Biochemist: The target is a DnaA N-terminal domain-containing protein from Actinomycetota.

Target sequence: MPVELTLSDIRNRWNEVLDLVESRDRVVWIAYFDARLDSYENNRLVLDFRDSNKLATGHDYQEARLRHRSMLQSAIFDILGISVVVIEK

Starting minibinder sequence: SLSPEEKKKKVKHIAERLKGSVKKPIIDAKLAGDIEKLLQSLRYLLFDRFMELLQYASPEEANKAVDEVMEMYKPVIDEAIRIAEERRKAAQ

Structure prediction before any mutation:
């Protein structure tokens, strides 16, 4: 019987999600450490990166961003048990 | 919810994991003449992330944690500045 999670539930364990990402790929962790949790509805988790205050100053290809997103979604599932589509605002 | 002791440990952990990632951007910023802007951006990043991830009750507590991290980073910042200056001299 699945329990419906709220954004607050995700936020409370977000440090665990980021820790798991870090253990798998530090570059991906750097890419997402800067992101703020904006909203969560209909299995869509919206991340807000705000203006340009990122530690990751290297070039990102769109394909690299898709791989990064897939890794984050997997970590979210492994920690929280939910399948989300991450939307980068 | 994290206790104050758990928050301190998490602050130290985050600072250690980011430490290897701040050196190169600081070198680049020093070479470009933008180091003050980068360091200010780093403070804002840490403040925002600490407020969200550790859910401090007040901005003052989060800023205190940020100050502690920036103190930890002083040797790394100084080393990055030294490296940038050495690179500028070697390119002449």
């Amino acid at each position: 019987m699945p329990v419906e999670l709220t954004l607050s539930d995700i936020r409370n364990r977000w440090n665990e999600v980021l820790d798991l990402v870090e253990s798998r790929d530090r570059v991906v962790w750097i890419a997402y450490f800067d992101a703020r949790l904006d909203s969560y509805e209909n299995n869509r988790l919206v991340l807000d990166f705000r203006d340009s205050n990122k530690l990751a100053t290297g070039h990102d290809y769109q394909e690299a961003r898709l791989r990064h997103r897939s890794m984050l979604q997997s970590a979210i599932f492994d920690i929280l048990g939910i399948s989300v589509v991450v939307i980068e605002k | 919810s994290l206790s104050p002791e758990e928050k301190k440990k998490k602050v130290k952990h985050i600072a250690e994991r980011l430490k290897g990632s701040v050196k190169k951007p600081i070198i680049d910023a020093k070479l470009a003449g933008d180091i003050e802007k980068l360091l200010q951006s780093l403070r804002y990043l840490l403040f925002d992330r600490f407020m969200e991830l550790l859910q401090y009750a007040s901005p003052e507590e989060a800023n205190k944690a940020v100050d502690e991290v920036m103190e930890m980073y002083k040797p790394v910042i100084d080393e990055a500045i030294r490296i940038a200056e050495e690179r500028r001299k070697a390119a002449q």

Structural biologist: The structures and the shifts in binding are all computed predictions, not measurements.

Biochemist: What does His13Arg, in the binder's first helix, do?

Structural biologist: Predicted affinity decreases sharply. His13 hydrogen-bonds to target Glu22, whereas the arginine variant cannot be placed reliably on the target. Arginine could in principle pair with glutamate, so the difficulty may lie in its length and shape. The starting design remains the parent.

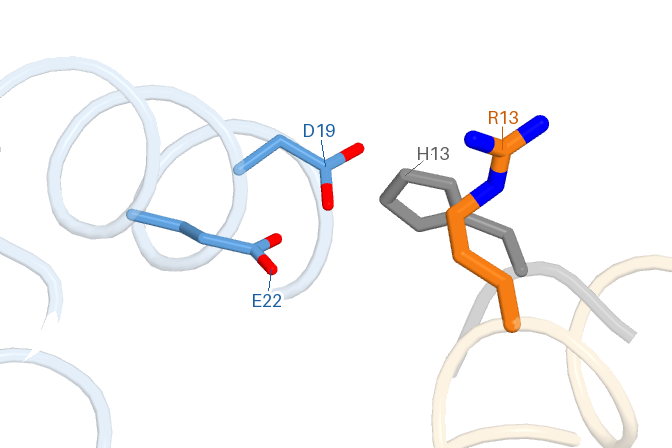
Binder His13Arg beside target Asp19 and Glu22, with the old side chain in gray, the new one in orange and target residues in blue. Here and below, any dashes link polar atoms that lie close in one sampled model; the text goes by what most predictions agree on, which may be fewer bonds.

Biochemist: And Arg17Asn, a turn further along that helix?

Structural biologist: It ranks far lower than the parent. Arg17 forms a salt bridge with target Glu22, lies against Glu22 and Trp29, and makes a backbone hydrogen bond with Arg26, despite their like charges. With asparagine, no dependable binding mode emerges, probably because a short, neutral side chain offers neither the reach nor the charge.

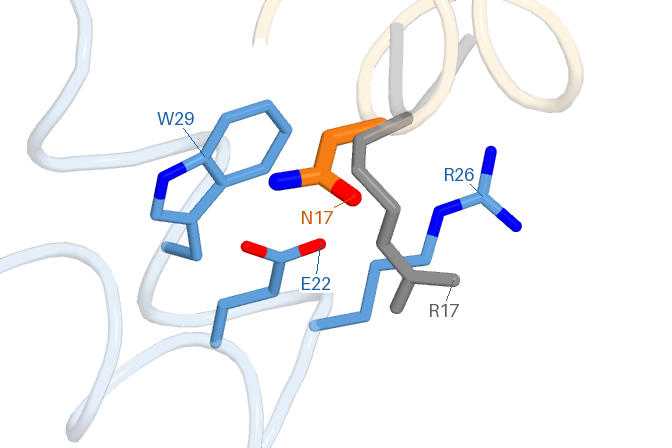
Binder Arg17Asn, overlaid on the parent's pose, with target Glu22, Arg26 and Trp29.

Biochemist: How does Leu53Lys fare, in the binder's second helix?

Structural biologist: Predicted binding is greatly reduced. Leu53 rests on a hydrophobic patch formed by the target's Trp14, Leu18 and Phe33, and the lysine variant has no well-defined placement. Burying a charge among those nonpolar groups is likely to be costly.

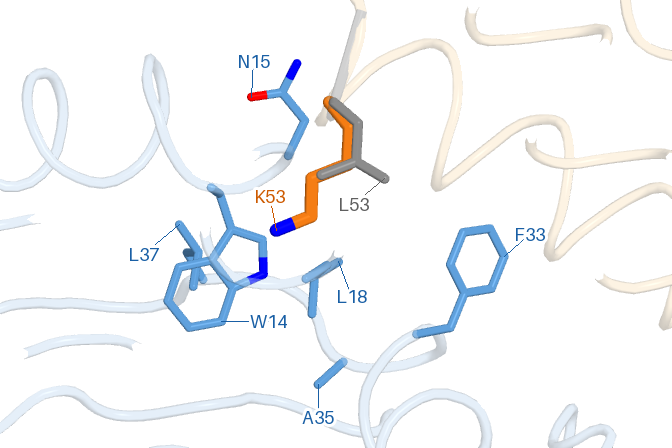
Binder Leu53Lys, overlaid on the parent's pose, near target Trp14, Leu18 and Phe33.

Biochemist: What about Arg17Lys in the binder?

Structural biologist: That gives a poorer predicted binder, though the loss is smaller than with asparagine. The positive charge survives, yet the complex becomes uncertain. I infer that charge helps, but that arginine's flat guanidinium group is better at pairing with target Glu22 while lying against Trp29.

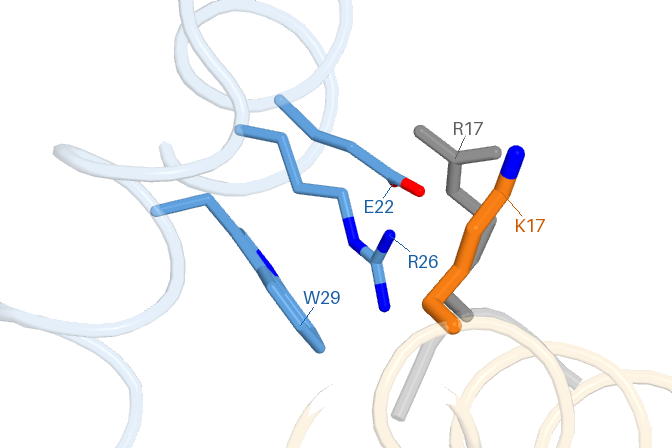
Binder Arg17Lys with target Glu22, Arg26 and Trp29.

Biochemist: And Arg17Tyr at the same position?

Structural biologist: Predicted affinity decreases steeply, and the binder's position is left unresolved. An aromatic ring might cover target Trp29, but it cannot replace the salt bridge to Glu22. Both neutral replacements do worse than lysine, which supports a role for the charge.

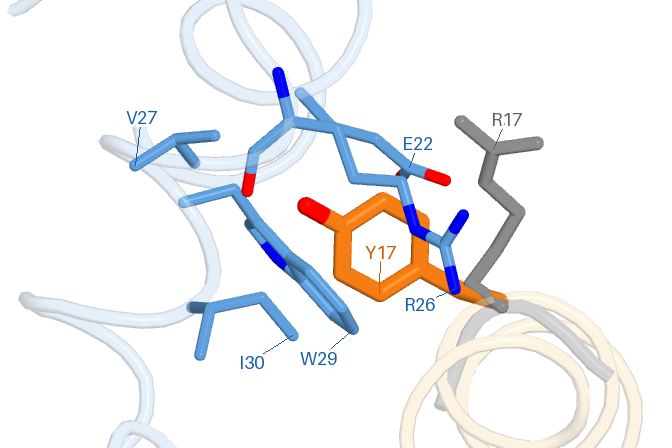
Binder Arg17Tyr, overlaid on the parent's pose, near target Glu22, Arg26, Trp29 and Ile30.

Biochemist: What happens with Leu45Phe, in the binder's second helix?

Structural biologist: Predicted binding is essentially unchanged. Leu45 sits against target Phe33, Asp34 and Leu55, and phenylalanine keeps these while reaching Ala56. Meanwhile, binder Asp48 loses its salt bridge to target Arg50, so gain and loss may cancel. The parent keeps leucine.

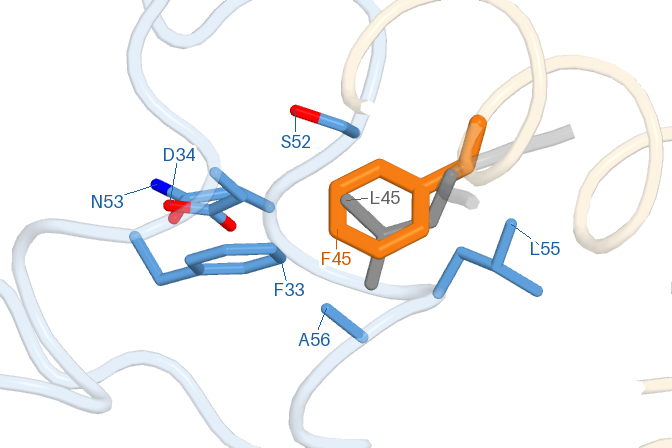
Binder Leu45Phe near target Phe33, Asp34, Leu55 and Ala56.

Biochemist: What does Arg49Val do, one turn along?

Structural biologist: It ranks about level with the parent. Arg49 hydrogen-bonds to the backbone of target Phe33 and Ala35 and leans on Phe33 and Asp34, close to the like charge of Arg36. Valine makes no consistent contact, and the binder docks differently. The tie therefore says little about valine in the original arrangement, and the change is not kept.

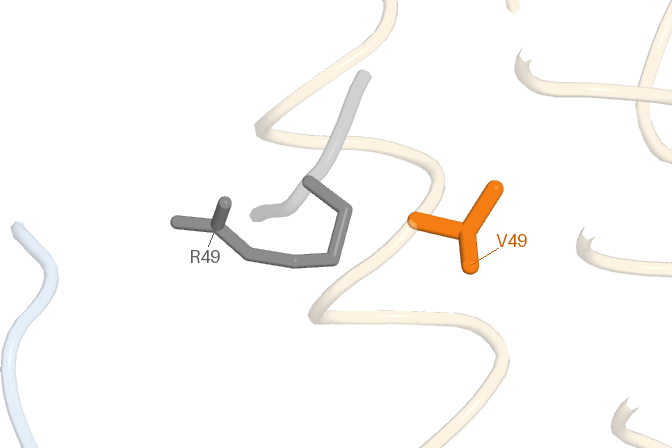
Binder Arg49Val, with the parent overlaid on the new pose and no target residue close enough to draw.

Biochemist: How about the binder's Leu53Tyr?

Structural biologist: Predicted binding is reduced. Leucine's fit against target Trp14, Leu18 and Phe33 gives way to an uncertain complex. Tyrosine may be too bulky for that patch, or its hydroxyl too polar, although it costs less than lysine.

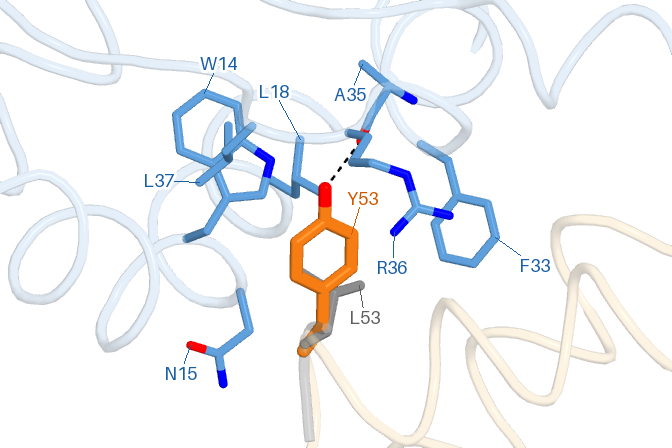
Binder Leu53Tyr near target Trp14, Asn15, Leu18 and Phe33.

Biochemist: What comes of Gln55Glu, in a loop of the binder?

Structural biologist: It is a much poorer predicted binder. Gln55 hydrogen-bonds to target Asn12, and the variant has no trustworthy docking. Glutamate is similar in size but adds a charge and cannot donate a hydrogen bond. Either could matter, though this contact alone hardly explains so large a loss.

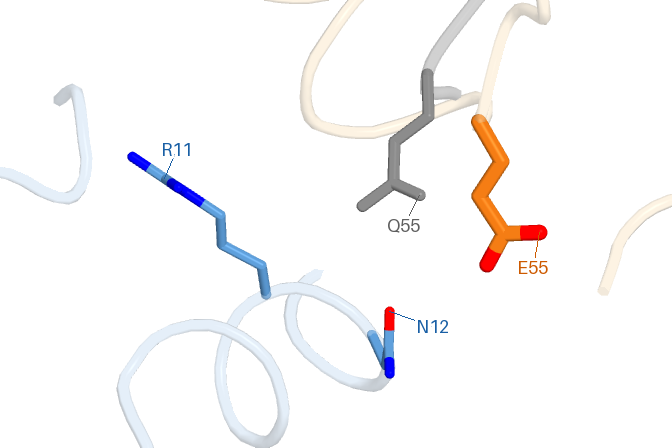
Binder Gln55Glu with target Arg11 and Asn12.

Biochemist: And Glu52Arg, in the binder's second helix?

Structural biologist: This trial ranks far lower. Glu52 lies along target Arg11 and forms a salt bridge with it, while the variant finds no convincing position. Reversing the charge presumably turns that attraction into repulsion. The parent is still the starting design.

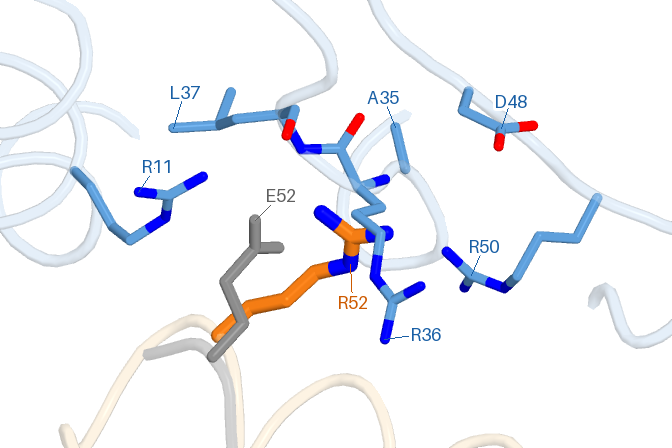
Binder Glu52Arg, overlaid on the parent's pose, near target Arg11, Arg36 and Leu37.

Biochemist: Where does the binder's Leu45Trp land?

Structural biologist: Predicted affinity stays about the same. Tryptophan still touches target Phe33 and Asp34 and adds a hydrogen bond to Asp34, but gives up target Leu55, which binder Pro25 now meets. The salt bridge from binder Asp48 to target Arg50 is again lost. The site seems to accommodate larger rings without net benefit, so leucine stays.

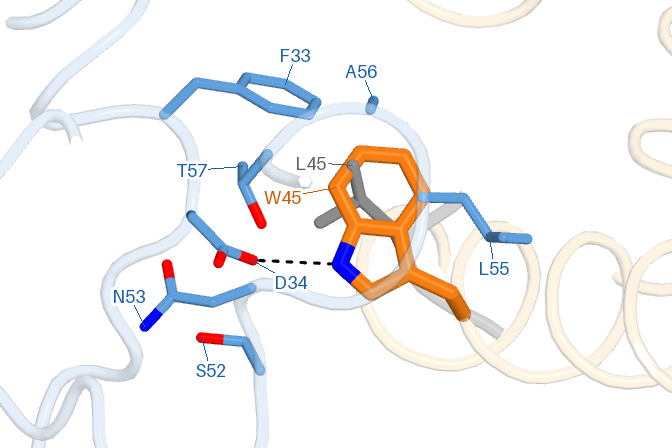
Binder Leu45Trp near target Phe33, Asp34 and Leu55.

Biochemist: What about Ser21Pro, in the binder's first helix?

Structural biologist: Predicted affinity increases, and this becomes the parent. Ser21 rests against target Ile30, whereas proline only grazes Ile30 and Leu55, so the contacts do not explain the gain. Proline restricts the backbone and may favor a local shape that suits the target.

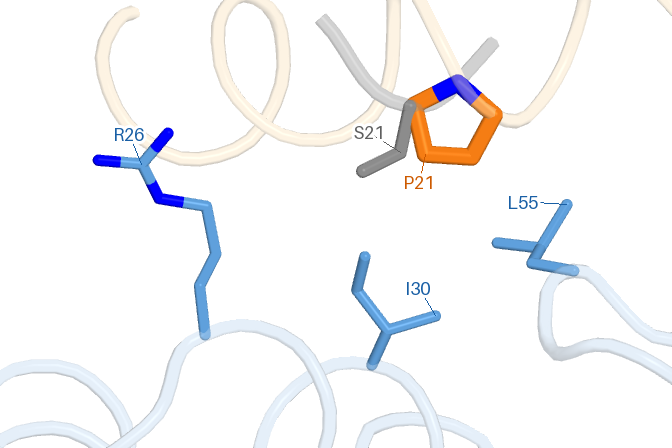
Binder Ser21Pro with target Arg26, Ile30 and Leu55.

Biochemist: On that parent, what does Leu38Tyr do in the second helix?

Structural biologist: Predicted binding is improved. Leu38 has no lasting contact with the target, but tyrosine lies against target Lys54 and hydrogen-bonds to its backbone. Binder Pro21 and Pro25 also settle onto target Leu55, and Pro21 gains a backbone-to-backbone hydrogen bond with target Ala56. The longer, polar-tipped side chain may help secure this target loop. Tyr38 joins Pro21 in the parent.

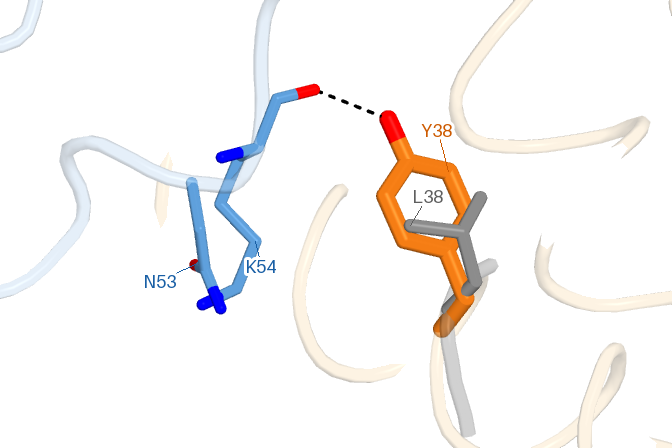
Binder Leu38Tyr with target Asn53 and Lys54.

Biochemist: How does Ile14Ala fare, in the binder's first helix?

Structural biologist: It ranks much lower than the parent. Ile14 presses against target Phe33, and with alanine the binding geometry is no longer clear. A lone methyl group probably leaves a gap in the hydrophobic center of the interface.

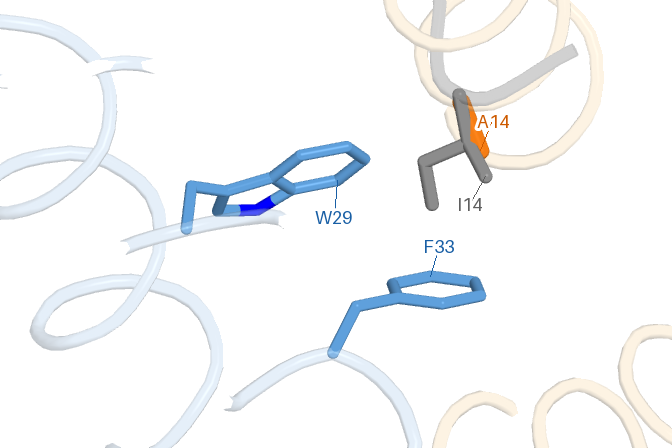
Binder Ile14Ala with target Trp29 and Phe33.

Biochemist: And Arg49Tyr in the binder?

Structural biologist: Predicted affinity decreases greatly. In this parent, Arg49 contacts target Phe33 and Asp34 and hydrogen-bonds to the backbone of Ala35. The tyrosine variant cannot be positioned with confidence, perhaps because a rigid ring fits poorly where flexible arginine reaches the backbone. Valine's tie came with a different docking and an earlier parent, so it does not show that this spot is permissive.

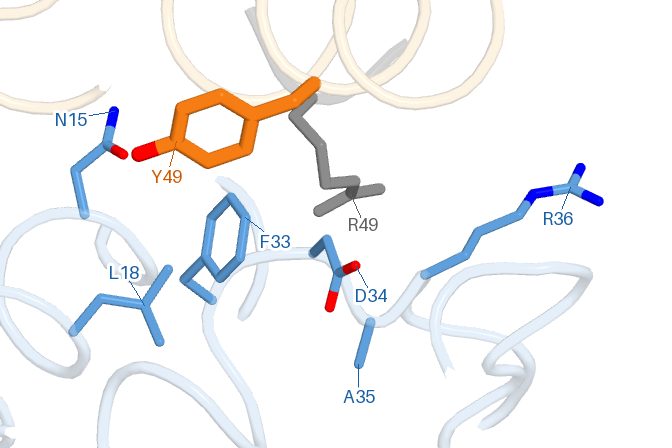
Binder Arg49Tyr near target Phe33, Asp34, Ala35 and Arg36.

Biochemist: What does Arg17Tyr do now that the parent carries Pro21 and Tyr38?

Structural biologist: Once more, predicted binding is strongly reduced. This time the contacts are defined: tyrosine lies against target Glu22, Arg26 and Trp29, and a hydrogen bond to Glu22 replaces the salt bridge. Binder His13 also loses its packing with target Glu22, as does binder Glu52 with target Leu37. A neutral hydrogen bond appears to be a poor substitute for the charged pair.

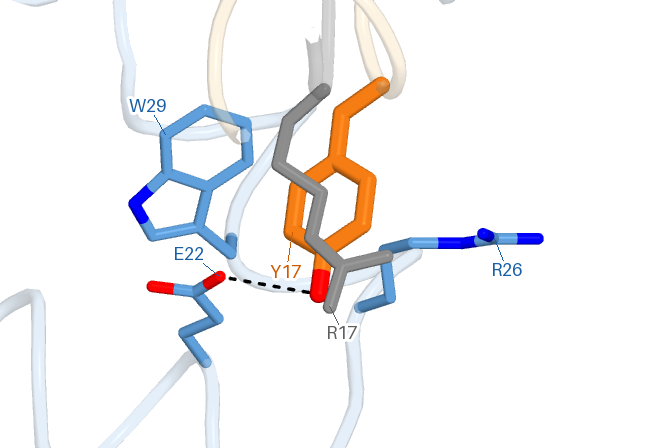
Binder Arg17Tyr with target Glu22, Arg26 and Trp29.

Biochemist: What happens with the binder's Leu53Ile?

Structural biologist: It is a better predicted binder and becomes the parent. Leucine here touches target Trp14, Asn15, Leu18 and Phe33, and isoleucine keeps all but Trp14, so added contact is not the explanation. Taken with lysine and tyrosine, this suggests a preference for a medium-sized aliphatic group, with isoleucine's branching perhaps fitting more comfortably.

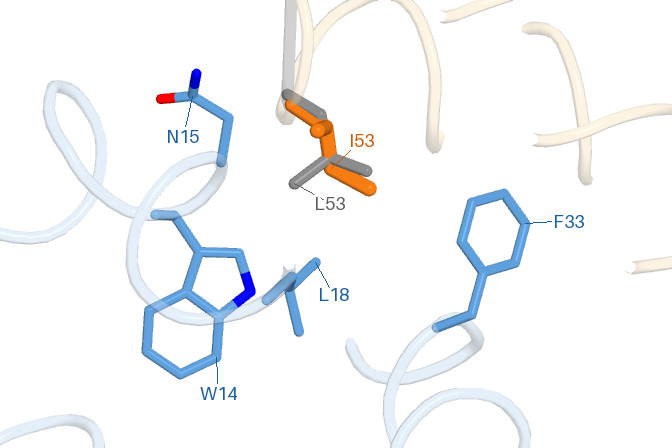
Binder Leu53Ile with target Trp14, Asn15, Leu18 and Phe33.

Biochemist: How about Tyr44Phe, in the binder's second helix?

Structural biologist: Predicted binding is effectively unchanged. Neither ring engages the target consistently, so removing the hydroxyl probably takes nothing from the interface. The parent retains Tyr44.

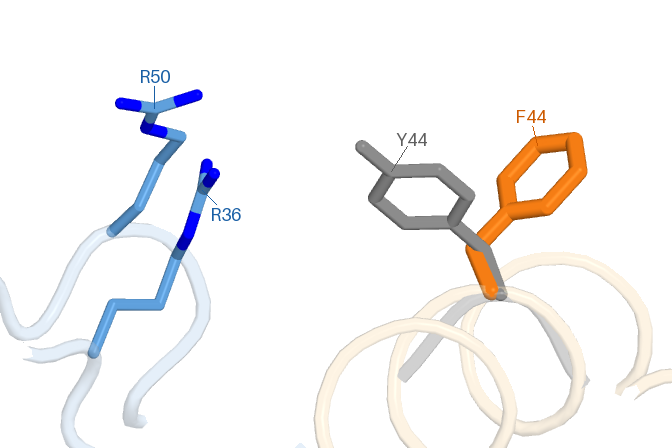
Binder Tyr44Phe with target Arg36 and Arg50.

Biochemist: And Pro21Ala, in the binder's first helix?

Structural biologist: It ranks lower, so proline stays. Alanine preserves the contacts with target Ile30 and Leu55 and the backbone hydrogen bond with Ala56. Elsewhere, binder Leu18 loses target Leu55 and binder Pro25 loses target Lys54, while binder Glu52 gains contact with target Arg36. As in the comparison with serine, proline's advantage may lie in shaping the backbone and positioning its neighbors.

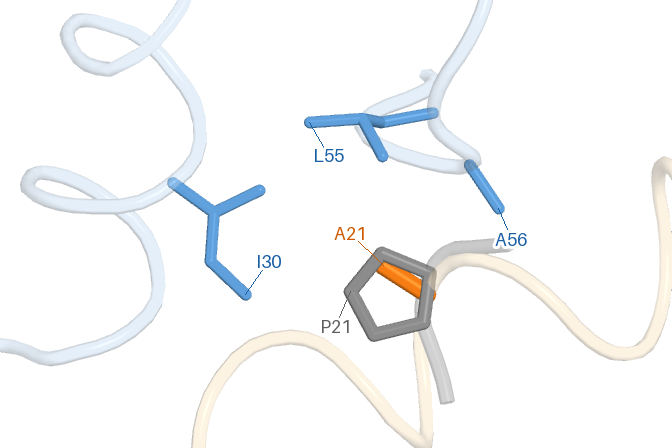
Binder Pro21Ala with target Ile30, Leu55 and Ala56.

Biochemist: Which design ranks highest overall?

Structural biologist: The one combining Ser21Pro, Leu38Tyr and Leu53Ile. It ranks far higher than the start, and its interface is predicted with confidence.

Its sequence is: SLSPEEKKKKVKHIAERLKGPVKKPIIDAKLAGDIEKYLQSLRYLLFDRFMEILQYASPEEANKAVDEVMEMYKPVIDEAIRIAEERRKAAQ

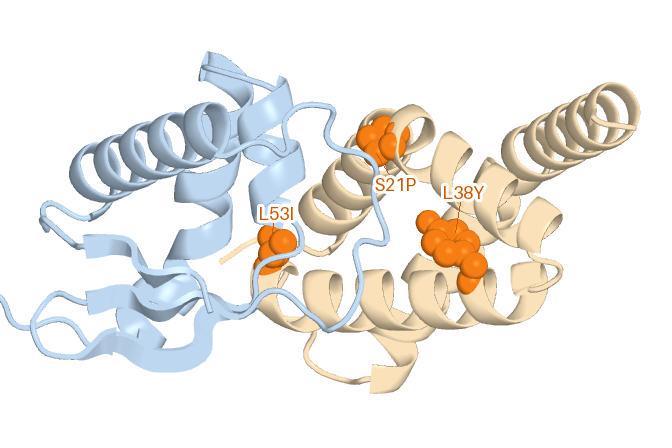
The whole final complex, with the target in pale blue, the binder in pale orange and the changed side chains Pro21, Tyr38 and Ile53 as orange spheres.

Biochemist: So what does this target want from a binder?

Structural biologist: The predictions favor a hydrophobic center around target Trp29 and Phe33, covered by binder Ile14 and Leu18, with binder Ile53 on the adjoining patch at target Leu18. Binder position 45 accepts leucine or a larger aromatic residue about equally. At the target loop from Lys54 to Ala56, they favor proline at binder position 21 and a tyrosine at 38 that reaches the target backbone.

Around that center, they favor complementary polar groups: binder Arg17 and His13 for target Glu22, binder Glu52 for target Arg11 and, in this docking, binder Arg49 for the backbone of target Phe33 and Ala35. Binder Lys10 and Asp48 also form salt bridges, with target Asp19 and Arg36 respectively, though no trial changes them.

In the binder, the predictions argue against shrinking Ile14 to alanine, replacing Arg17 even with lysine, reversing the charge at 52, or putting lysine or tyrosine at 53. They also disfavor arginine at 13, tyrosine at 49 and glutamate at 55, for less certain reasons.